User: How does a small protein grip a site that mixes strand backbone, hydrophobic side chains and loops carrying both kinds of charge? My target is a DnaJ protein from Cyanobacteriota, possibly just one domain, and my design is a 68-residue minibinder.

Target: MPVTPSEAILGGSVEVPTIDGLVKMTVPKGVRPGQRLRLANKGYPDASGKRGDQLVEIQIAIPSEVSDEEIALYQQIREKEKFNPRQHWL

Starting binder: SESLYVYIRLEEEADEEDNEPFYVVYFRARSSNGTPIIFEFGYRDEEEAEEAKELLEENAAEILEKNQ

Co-folded model of the target and the binder:
Amino acid sequence: MPVTPSEAILGGSVEVPTIDGLVKMTVPKGVRPGQRLRLANKGYPDASGKRGDQLVEIQIAIPSEVSDEEIALYQQIREKEKFNPRQHWL
Amino acid sequence: SESLYVYIRLEEEADEEDNEPFYVVYFRARSSNGTPIIFEFGYRDEEEAEEAKELLEENAAEILEKNQ
Repeated sequence: MPVTPSEAILGGSVEVPTIDGLVKMTVPKGVRPGQRLRLANKGYPDASGKRGDQLVEIQIAIPSEVSDEEIALYQQIREKEKFNPRQHWL
Repeated sequence: SESLYVYIRLEEEADEEDNEPFYVVYFRARSSNGTPIIFEFGYRDEEEAEEAKELLEENAAEILEKNQ
């Protein structure tokens, strides 16, 4: 399930395909890529109609095109951010 | 080509919170335009997961049609 960086950082509501059609799912603020979220009772049903859950694995998607306004906002984020995902690599 | 790849697999996994087994049924396919169609279904009961997998295999074409 791809989400935008803003959806992952701020949280939000996204539509997820299920065997019952599209369902709104809440993306928790600060969700990690590779984290699996559960859609309760959206698993494939057994013969009696009993269902497990659908699991939705989060991926962070980067847009291929970004407006000039959005680029300016990303430049401000780059100036302020302190996170270094490579700090502990040997 | 209209060759569709459908993989339906059941995998036993360990829940990281309690180390109890749980079961994931993976449905992985590609639509005719190459778009991936991926579902993952989680169950605590192995028999429930096996039954769901069998039904999913029987109905795979319908699922692909609905999700293209």

Model: It has to satisfy polar groups while covering hydrophobic ones. In the starting model, the binder's third strand pairs with the backbone of target Asp53 and Leu55, and its first helix lies against the target loop from Tyr44 to Lys50. All structures here are predictions, and effects on binding are computed from them rather than measured.

User: What happens on mutating binder leucine 55 to isoleucine?

Model: Predicted binding is reduced. This helix leucine rests against target Tyr44, Asp46 and Ala47, whereas the mutant cannot be placed reliably. Isoleucine branches closer to the backbone, which may fit this spot less well.

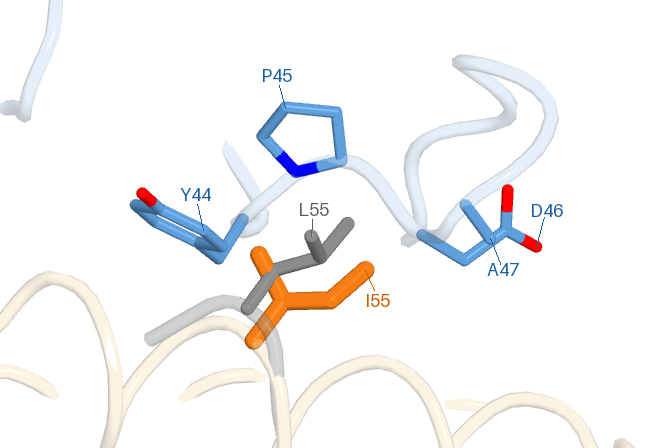
Binder leucine 55 to isoleucine, with the old side chain gray, the new one orange, and target Tyr44, Pro45, Asp46 and Ala47 blue. Each close-up shows one of several predicted models, with close polar atoms joined by dashes; the discussion ignores those that don't recur across predictions.

User: And phenylalanine 41 to aspartate, on the binder's third strand?

Model: Computed binding goes down sharply. The ring sits among target Ile19, Gly43, Tyr44 and Gln54, and with aspartate no dependable complex emerges. A short, charged side chain probably leaves this partly hydrophobic patch unfilled and is costly to take out of water.

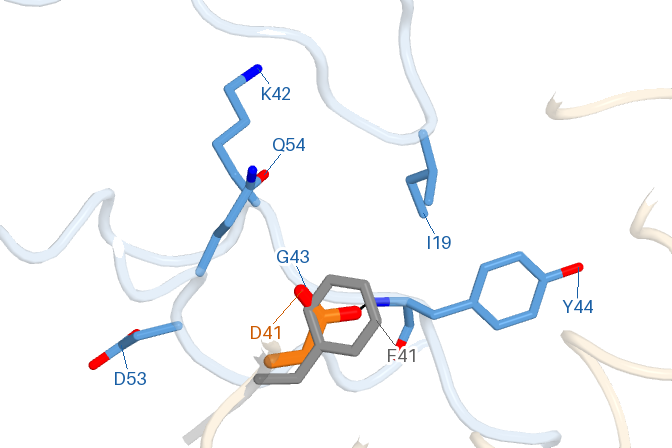
Phenylalanine 41 to aspartate, with target Ile19, Gly43, Tyr44 and Gln54.

User: What about the binder's next residue, glycine 42 to alanine?

Model: Predicted binding is improved. The backbone hydrogen bond to target Asp53 remains, and the new methyl group meets target Leu55, although binder Val24 loses its packing there. The methyl plausibly fills a small gap, and alanine is also less flexible than glycine. This mutant becomes the parent sequence, on which further mutations are made.

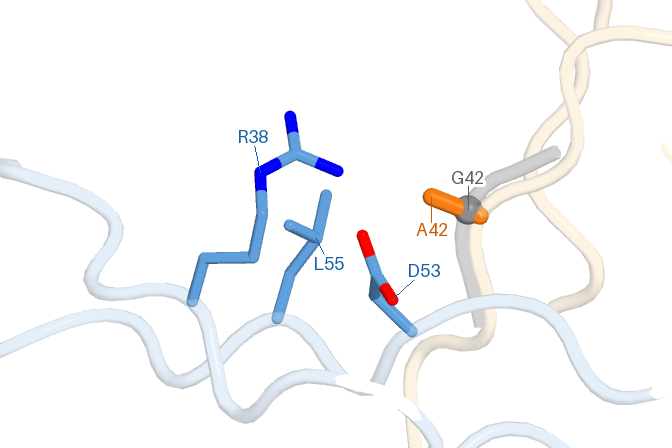
Glycine 42 to alanine, with target Arg38, Asp53 and Leu55.

User: In the binder's helix, how does glutamate 51 to glutamine fare?

Model: Predicted binding is essentially unchanged, so the parent sequence stays. Glutamine still touches target Asp46 and no longer puts a negative charge beside it. That repulsion apparently costs little.

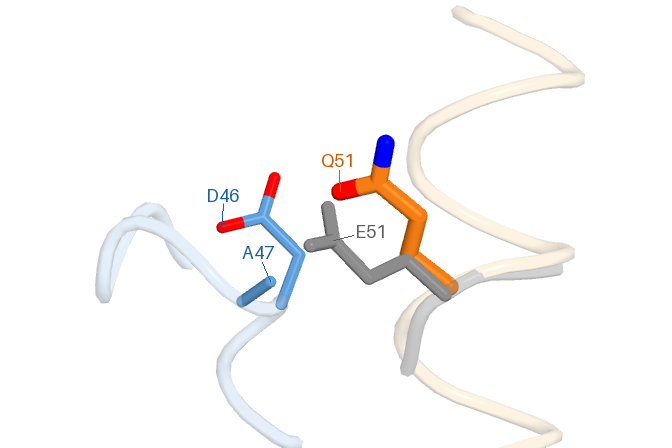
Glutamate 51 to glutamine, with target Asp46 and Ala47.

User: And glutamate 51 to phenylalanine?

Model: It scores below the parent sequence. The ring contacts target Ala47 as well as Asp46, while binder Leu55 loses Ala47. Contacts gained elsewhere, with target Arg36 and Leu55, do not compensate. Since glutamine is tolerated, the ring's bulk or hydrophobicity is a likelier cause than the missing charge.

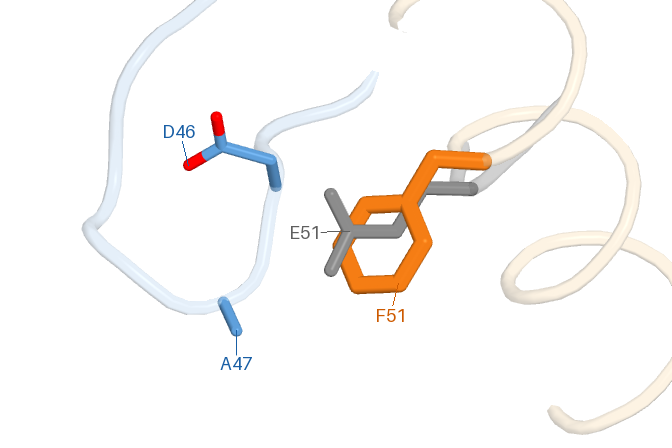
Glutamate 51 to phenylalanine, with target Asp46 and Ala47.

User: What does binder leucine 55 to methionine do?

Model: It leaves predicted binding about the same, and leucine is kept. Methionine reaches the same target residues, Tyr44, Asp46 and Ala47. Like leucine, and unlike isoleucine, it is unbranched next to the backbone, which suggests that shape matters here.

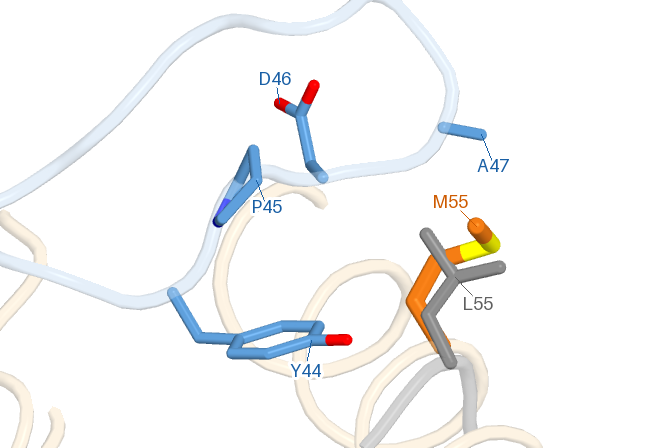
Leucine 55 to methionine, with the target loop from Tyr44 to Ala47.

User: How about binder alanine 42 to tyrosine?

Model: That is expected to hurt badly. Tyrosine keeps the backbone bond to target Asp53 and the contact with target Leu55, and adds packing against Arg38 and Asp53, while the binder's Leu55 slips off target Ala47. These contacts do not explain so large a drop, though the ring may crowd the paired strands.

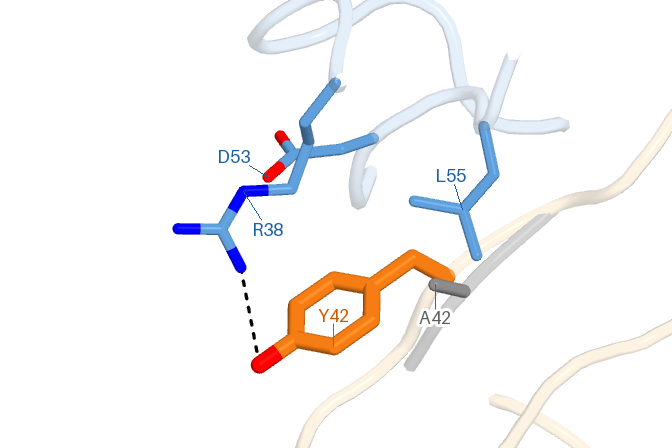
Alanine 42 to tyrosine, with target Arg38, Asp53 and Leu55.

User: On the same binder strand, what comes of glutamate 40 to leucine?

Model: Computed binding holds roughly level, and the mutation is not kept. Glutamate forms a salt bridge with target Arg36 but also sits near the like-charged Glu57. Leucine gives up both, keeps the backbone bond to target Leu55 and packs against that residue, while binder Tyr26 gains a hydrogen bond to Arg36. The gains and losses may cancel.

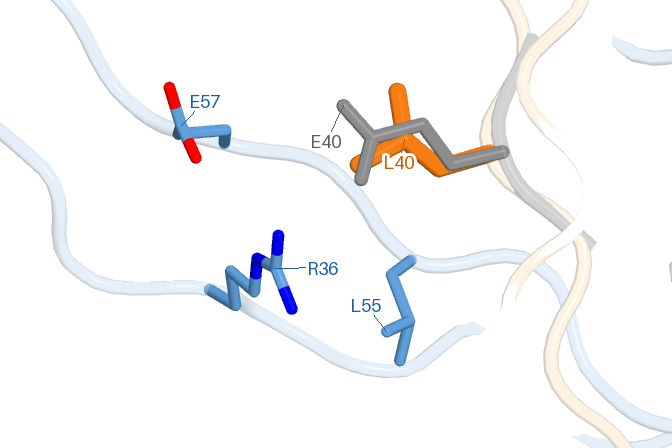
Glutamate 40 to leucine, with target Arg36, Leu55 and Glu57.

User: And binder phenylalanine 39 to isoleucine?

Model: Computed binding goes down. Both side chains touch target Pro17 and Thr18, and isoleucine adds Gln54. Several other contacts appear, but binder Phe41 loses target Tyr44 and binder Tyr43 loses target Gly52. The phenyl ring may help seat the whole strand.

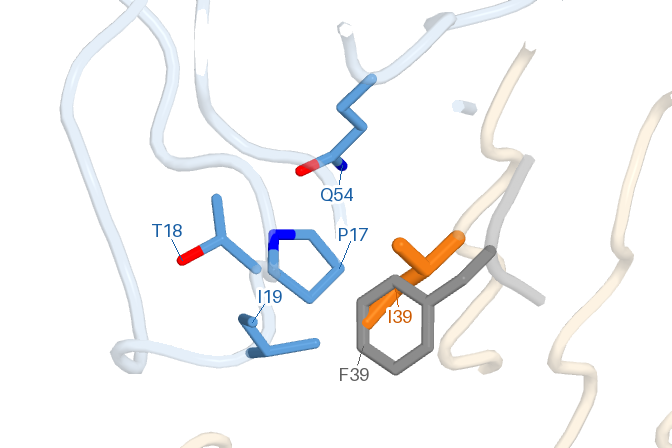
Phenylalanine 39 to isoleucine, with target Pro17, Thr18, Ile19 and Gln54.

User: Back in the binder's helix, what about alanine 52 to leucine?

Model: Predicted binding is greatly reduced. Alanine only grazes target Tyr44 and Pro45, and the mutant has no trustworthy placement to inspect. Leucine may be too large for the space between helix and loop.

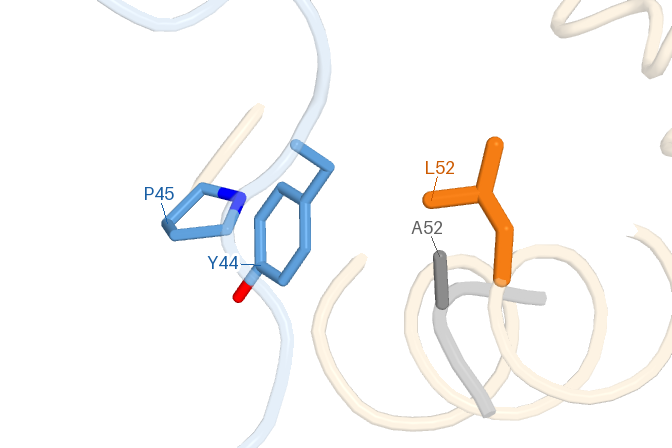
Alanine 52 to leucine, with target Tyr44 and Pro45.

User: And alanine 52 to valine?

Model: This mutation is expected to help, and it joins Ala42 in the parent sequence. Valine settles against target Tyr44 and Asp46, apparently filling a space too tight for leucine. Binder Tyr26 gains a hydrogen bond to target Arg36, and binder Glu40 now touches target Leu55. In exchange, binder Leu55 loses target Ala47, and binder Asn59 loses its hydrogen bond to Tyr44.

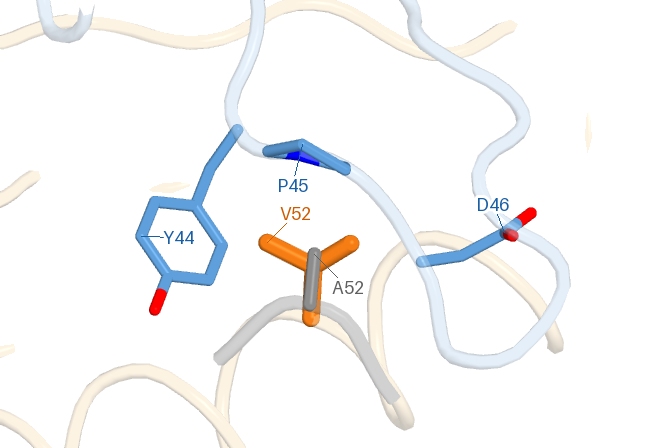
Alanine 52 to valine, with target Tyr44, Pro45 and Asp46.

User: One turn along, what does binder leucine 56 to arginine do?

Model: The mutant scores far below the parent sequence. Leucine leans on target Tyr44, while arginine finds no lasting partner. Distant contacts change too: binder Phe39 trades target Ile19 for Pro17, and binder Asp15 pairs with target Arg38. The long, charged side chain seems to shift how the binder sits.

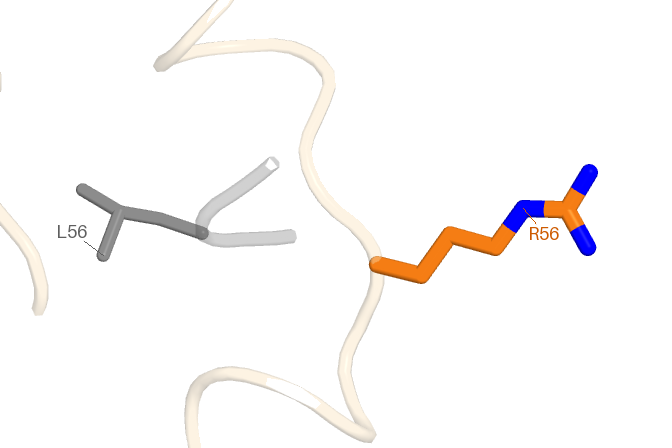
Leucine 56 to arginine, with the old binder superimposed on the new pose.

User: What about glutamate 48 to tyrosine, also in the binder's helix?

Model: Computed binding goes down steeply. Glutamate lies against target Asp46 and Lys50, forming a salt bridge with the lysine despite the nearby acid. Tyrosine retains only the packing on Lys50, so the loss of polar contact with this loop may be responsible.

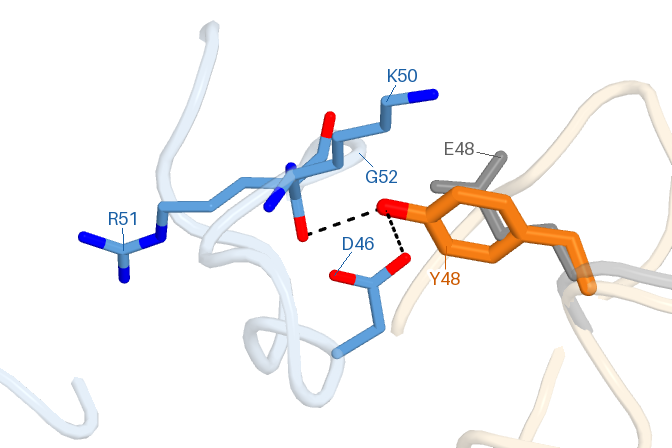
Glutamate 48 to tyrosine, with target Asp46, Lys50, Arg51 and Gly52.

User: How does binder glutamate 40 to aspartate fare?

Model: Computed binding goes up, and Asp40 enters the parent sequence. The shorter acid keeps the backbone bond and packing with target Leu55, loses the salt bridge to target Arg36 and escapes the repulsion from target Glu57. Binder Phe41 also loses target Gln54. Charge relief may contribute, but leucine removes the same repulsion without benefit in an earlier parent sequence, so the explanation is incomplete.

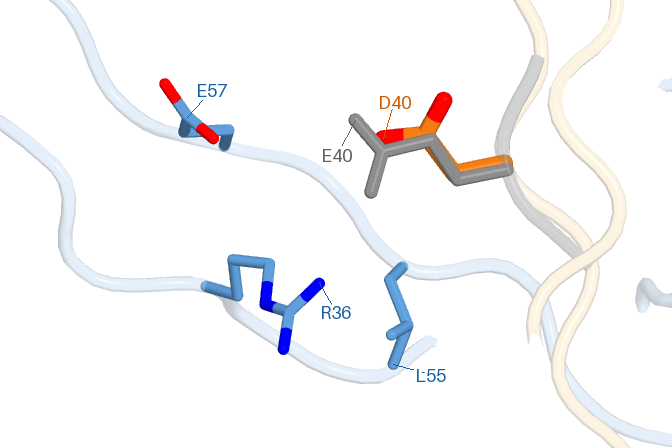
Glutamate 40 to aspartate, with target Arg36, Leu55 and Glu57.

User: And binder phenylalanine 39 to histidine?

Model: Predicted binding is much reduced. In this parent sequence, phenylalanine covers target Thr18 and Ile19, whereas histidine reaches only Thr18. A smaller, more polar ring is probably a poor partner for the hydrophobic Ile19.

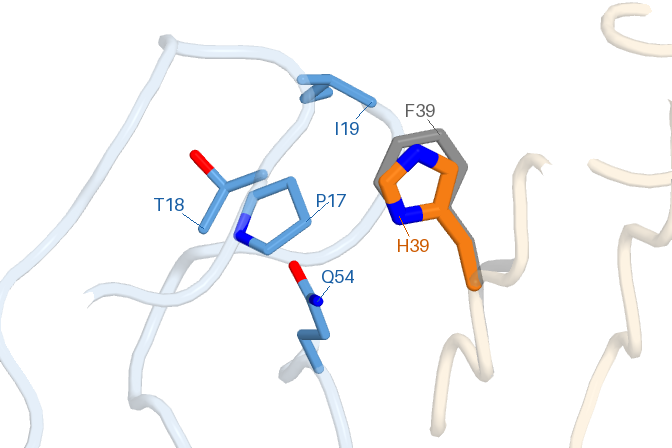
Phenylalanine 39 to histidine, with target Pro17, Thr18, Ile19 and Gln54.

User: What happens with binder leucine 56 to asparagine?

Model: Predicted binding hardly moves, and leucine stays. Asparagine merely brushes target Tyr44, so leucine's packing there appears dispensable. Arginine's penalty therefore more likely comes from its own length or charge.

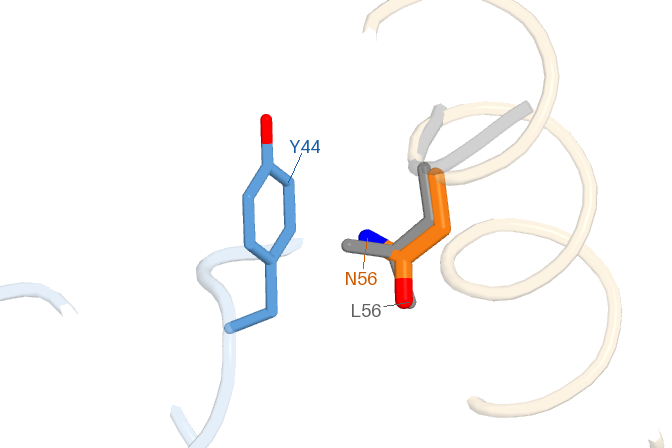
Leucine 56 to asparagine, with target Tyr44.

User: And binder glutamate 54 to arginine?

Model: It scores about level with the parent sequence and is not carried forward. Neither side chain makes a persistent contact with the target, which is presumably why this helix position tolerates a reversal of charge.

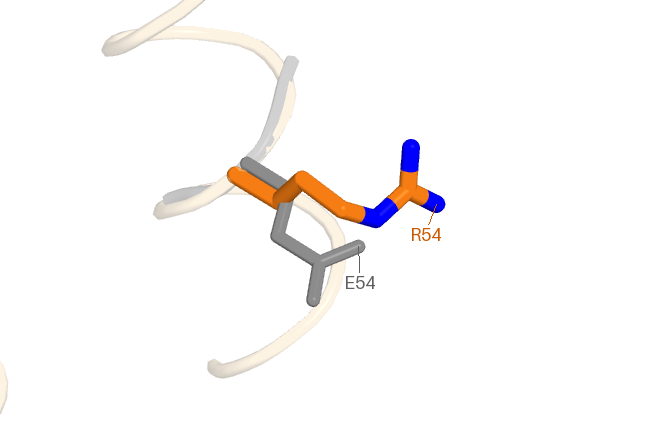
Glutamate 54 to arginine, with no target residue near enough to draw.

User: What does binder glutamate 48 to glutamine do?

Model: Predicted binding is effectively unchanged, so glutamate remains. Glutamine loses the salt bridge to target Lys50 but replaces the repulsion from Asp46 with a hydrogen bond, while binder Glu51 loses its bond to the backbone of target Ala47. One polar contact at position 48 seems able to substitute for another, and tyrosine makes neither.

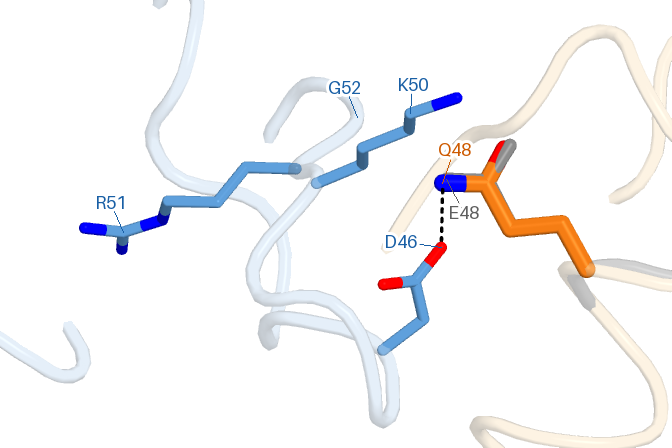
Glutamate 48 to glutamine, with target Asp46, Lys50, Arg51 and Gly52.

User: On the binder's second strand, what about valine 24 to tryptophan?

Model: It is expected to hurt considerably. Valine makes only light contact with target Arg36 and Leu55. Tryptophan presses against Arg36, which loses its hydrogen bond with binder Tyr26. Binder Asp15 gains a salt bridge to target Arg38 and binder Phe41 regains target Gln54, but crowding around Arg36 may outweigh both.

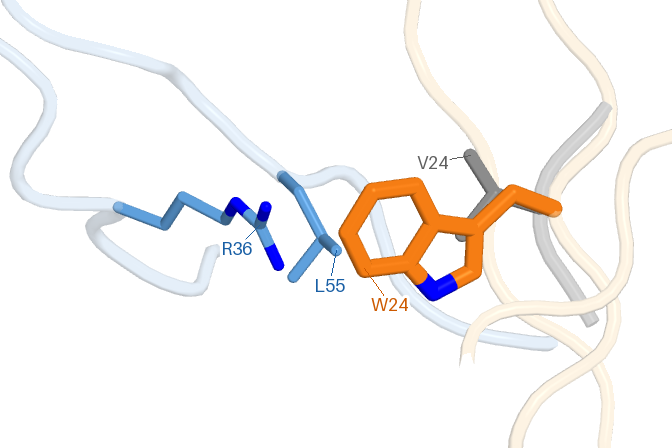
Valine 24 to tryptophan, with target Arg36 and Leu55.

User: Which design comes out best overall?

Model: The one combining glycine 42 to alanine, alanine 52 to valine and glutamate 40 to aspartate. Its predicted binding is greatly improved over the start, and its interface is modelled with confidence.

Final binder: SESLYVYIRLEEEADEEDNEPFYVVYFRARSSNGTPIIFDFAYRDEEEAEEVKELLEENAAEILEKNQ

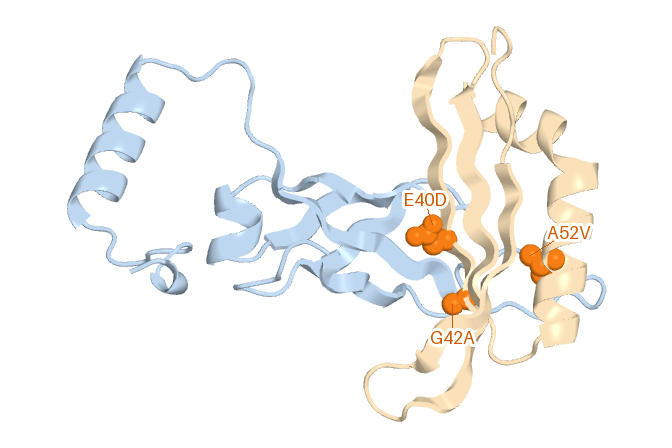
The final complex, with the target pale blue, the binder pale orange, and the side chains of binder Asp40, Ala42 and Val52 as orange spheres.

User: So what does this target want from a binder?

Model: The predictions favor a strand whose positions 40 and 42 pair with the backbone of target Leu55 and Asp53, with a short acid at 40 and a methyl group at 42. Binder Phe39 and Phe41 supply hydrophobic rings over target Ile19 and its surroundings, and no replacement tried matches them. Binder Glu13 and Tyr26 engage target Arg36, and binder Tyr43 bonds to the backbone of target Tyr44, though these positions are untested.

On the binder's helix, the predictions favor valine at 52 against target Tyr44, leucine or methionine at 55, and glutamate or glutamine at 48 and 51 beside the charged loop. Position 56 accepts leucine or asparagine.

They disfavor large rings at 24, 42, 48 and 51, leucine at 52, isoleucine at 55, arginine at 56, and polar replacements for the two phenylalanines. Each predicted gain comes from adding or removing just one or two carbons, so close fit appears to matter more here than added bulk.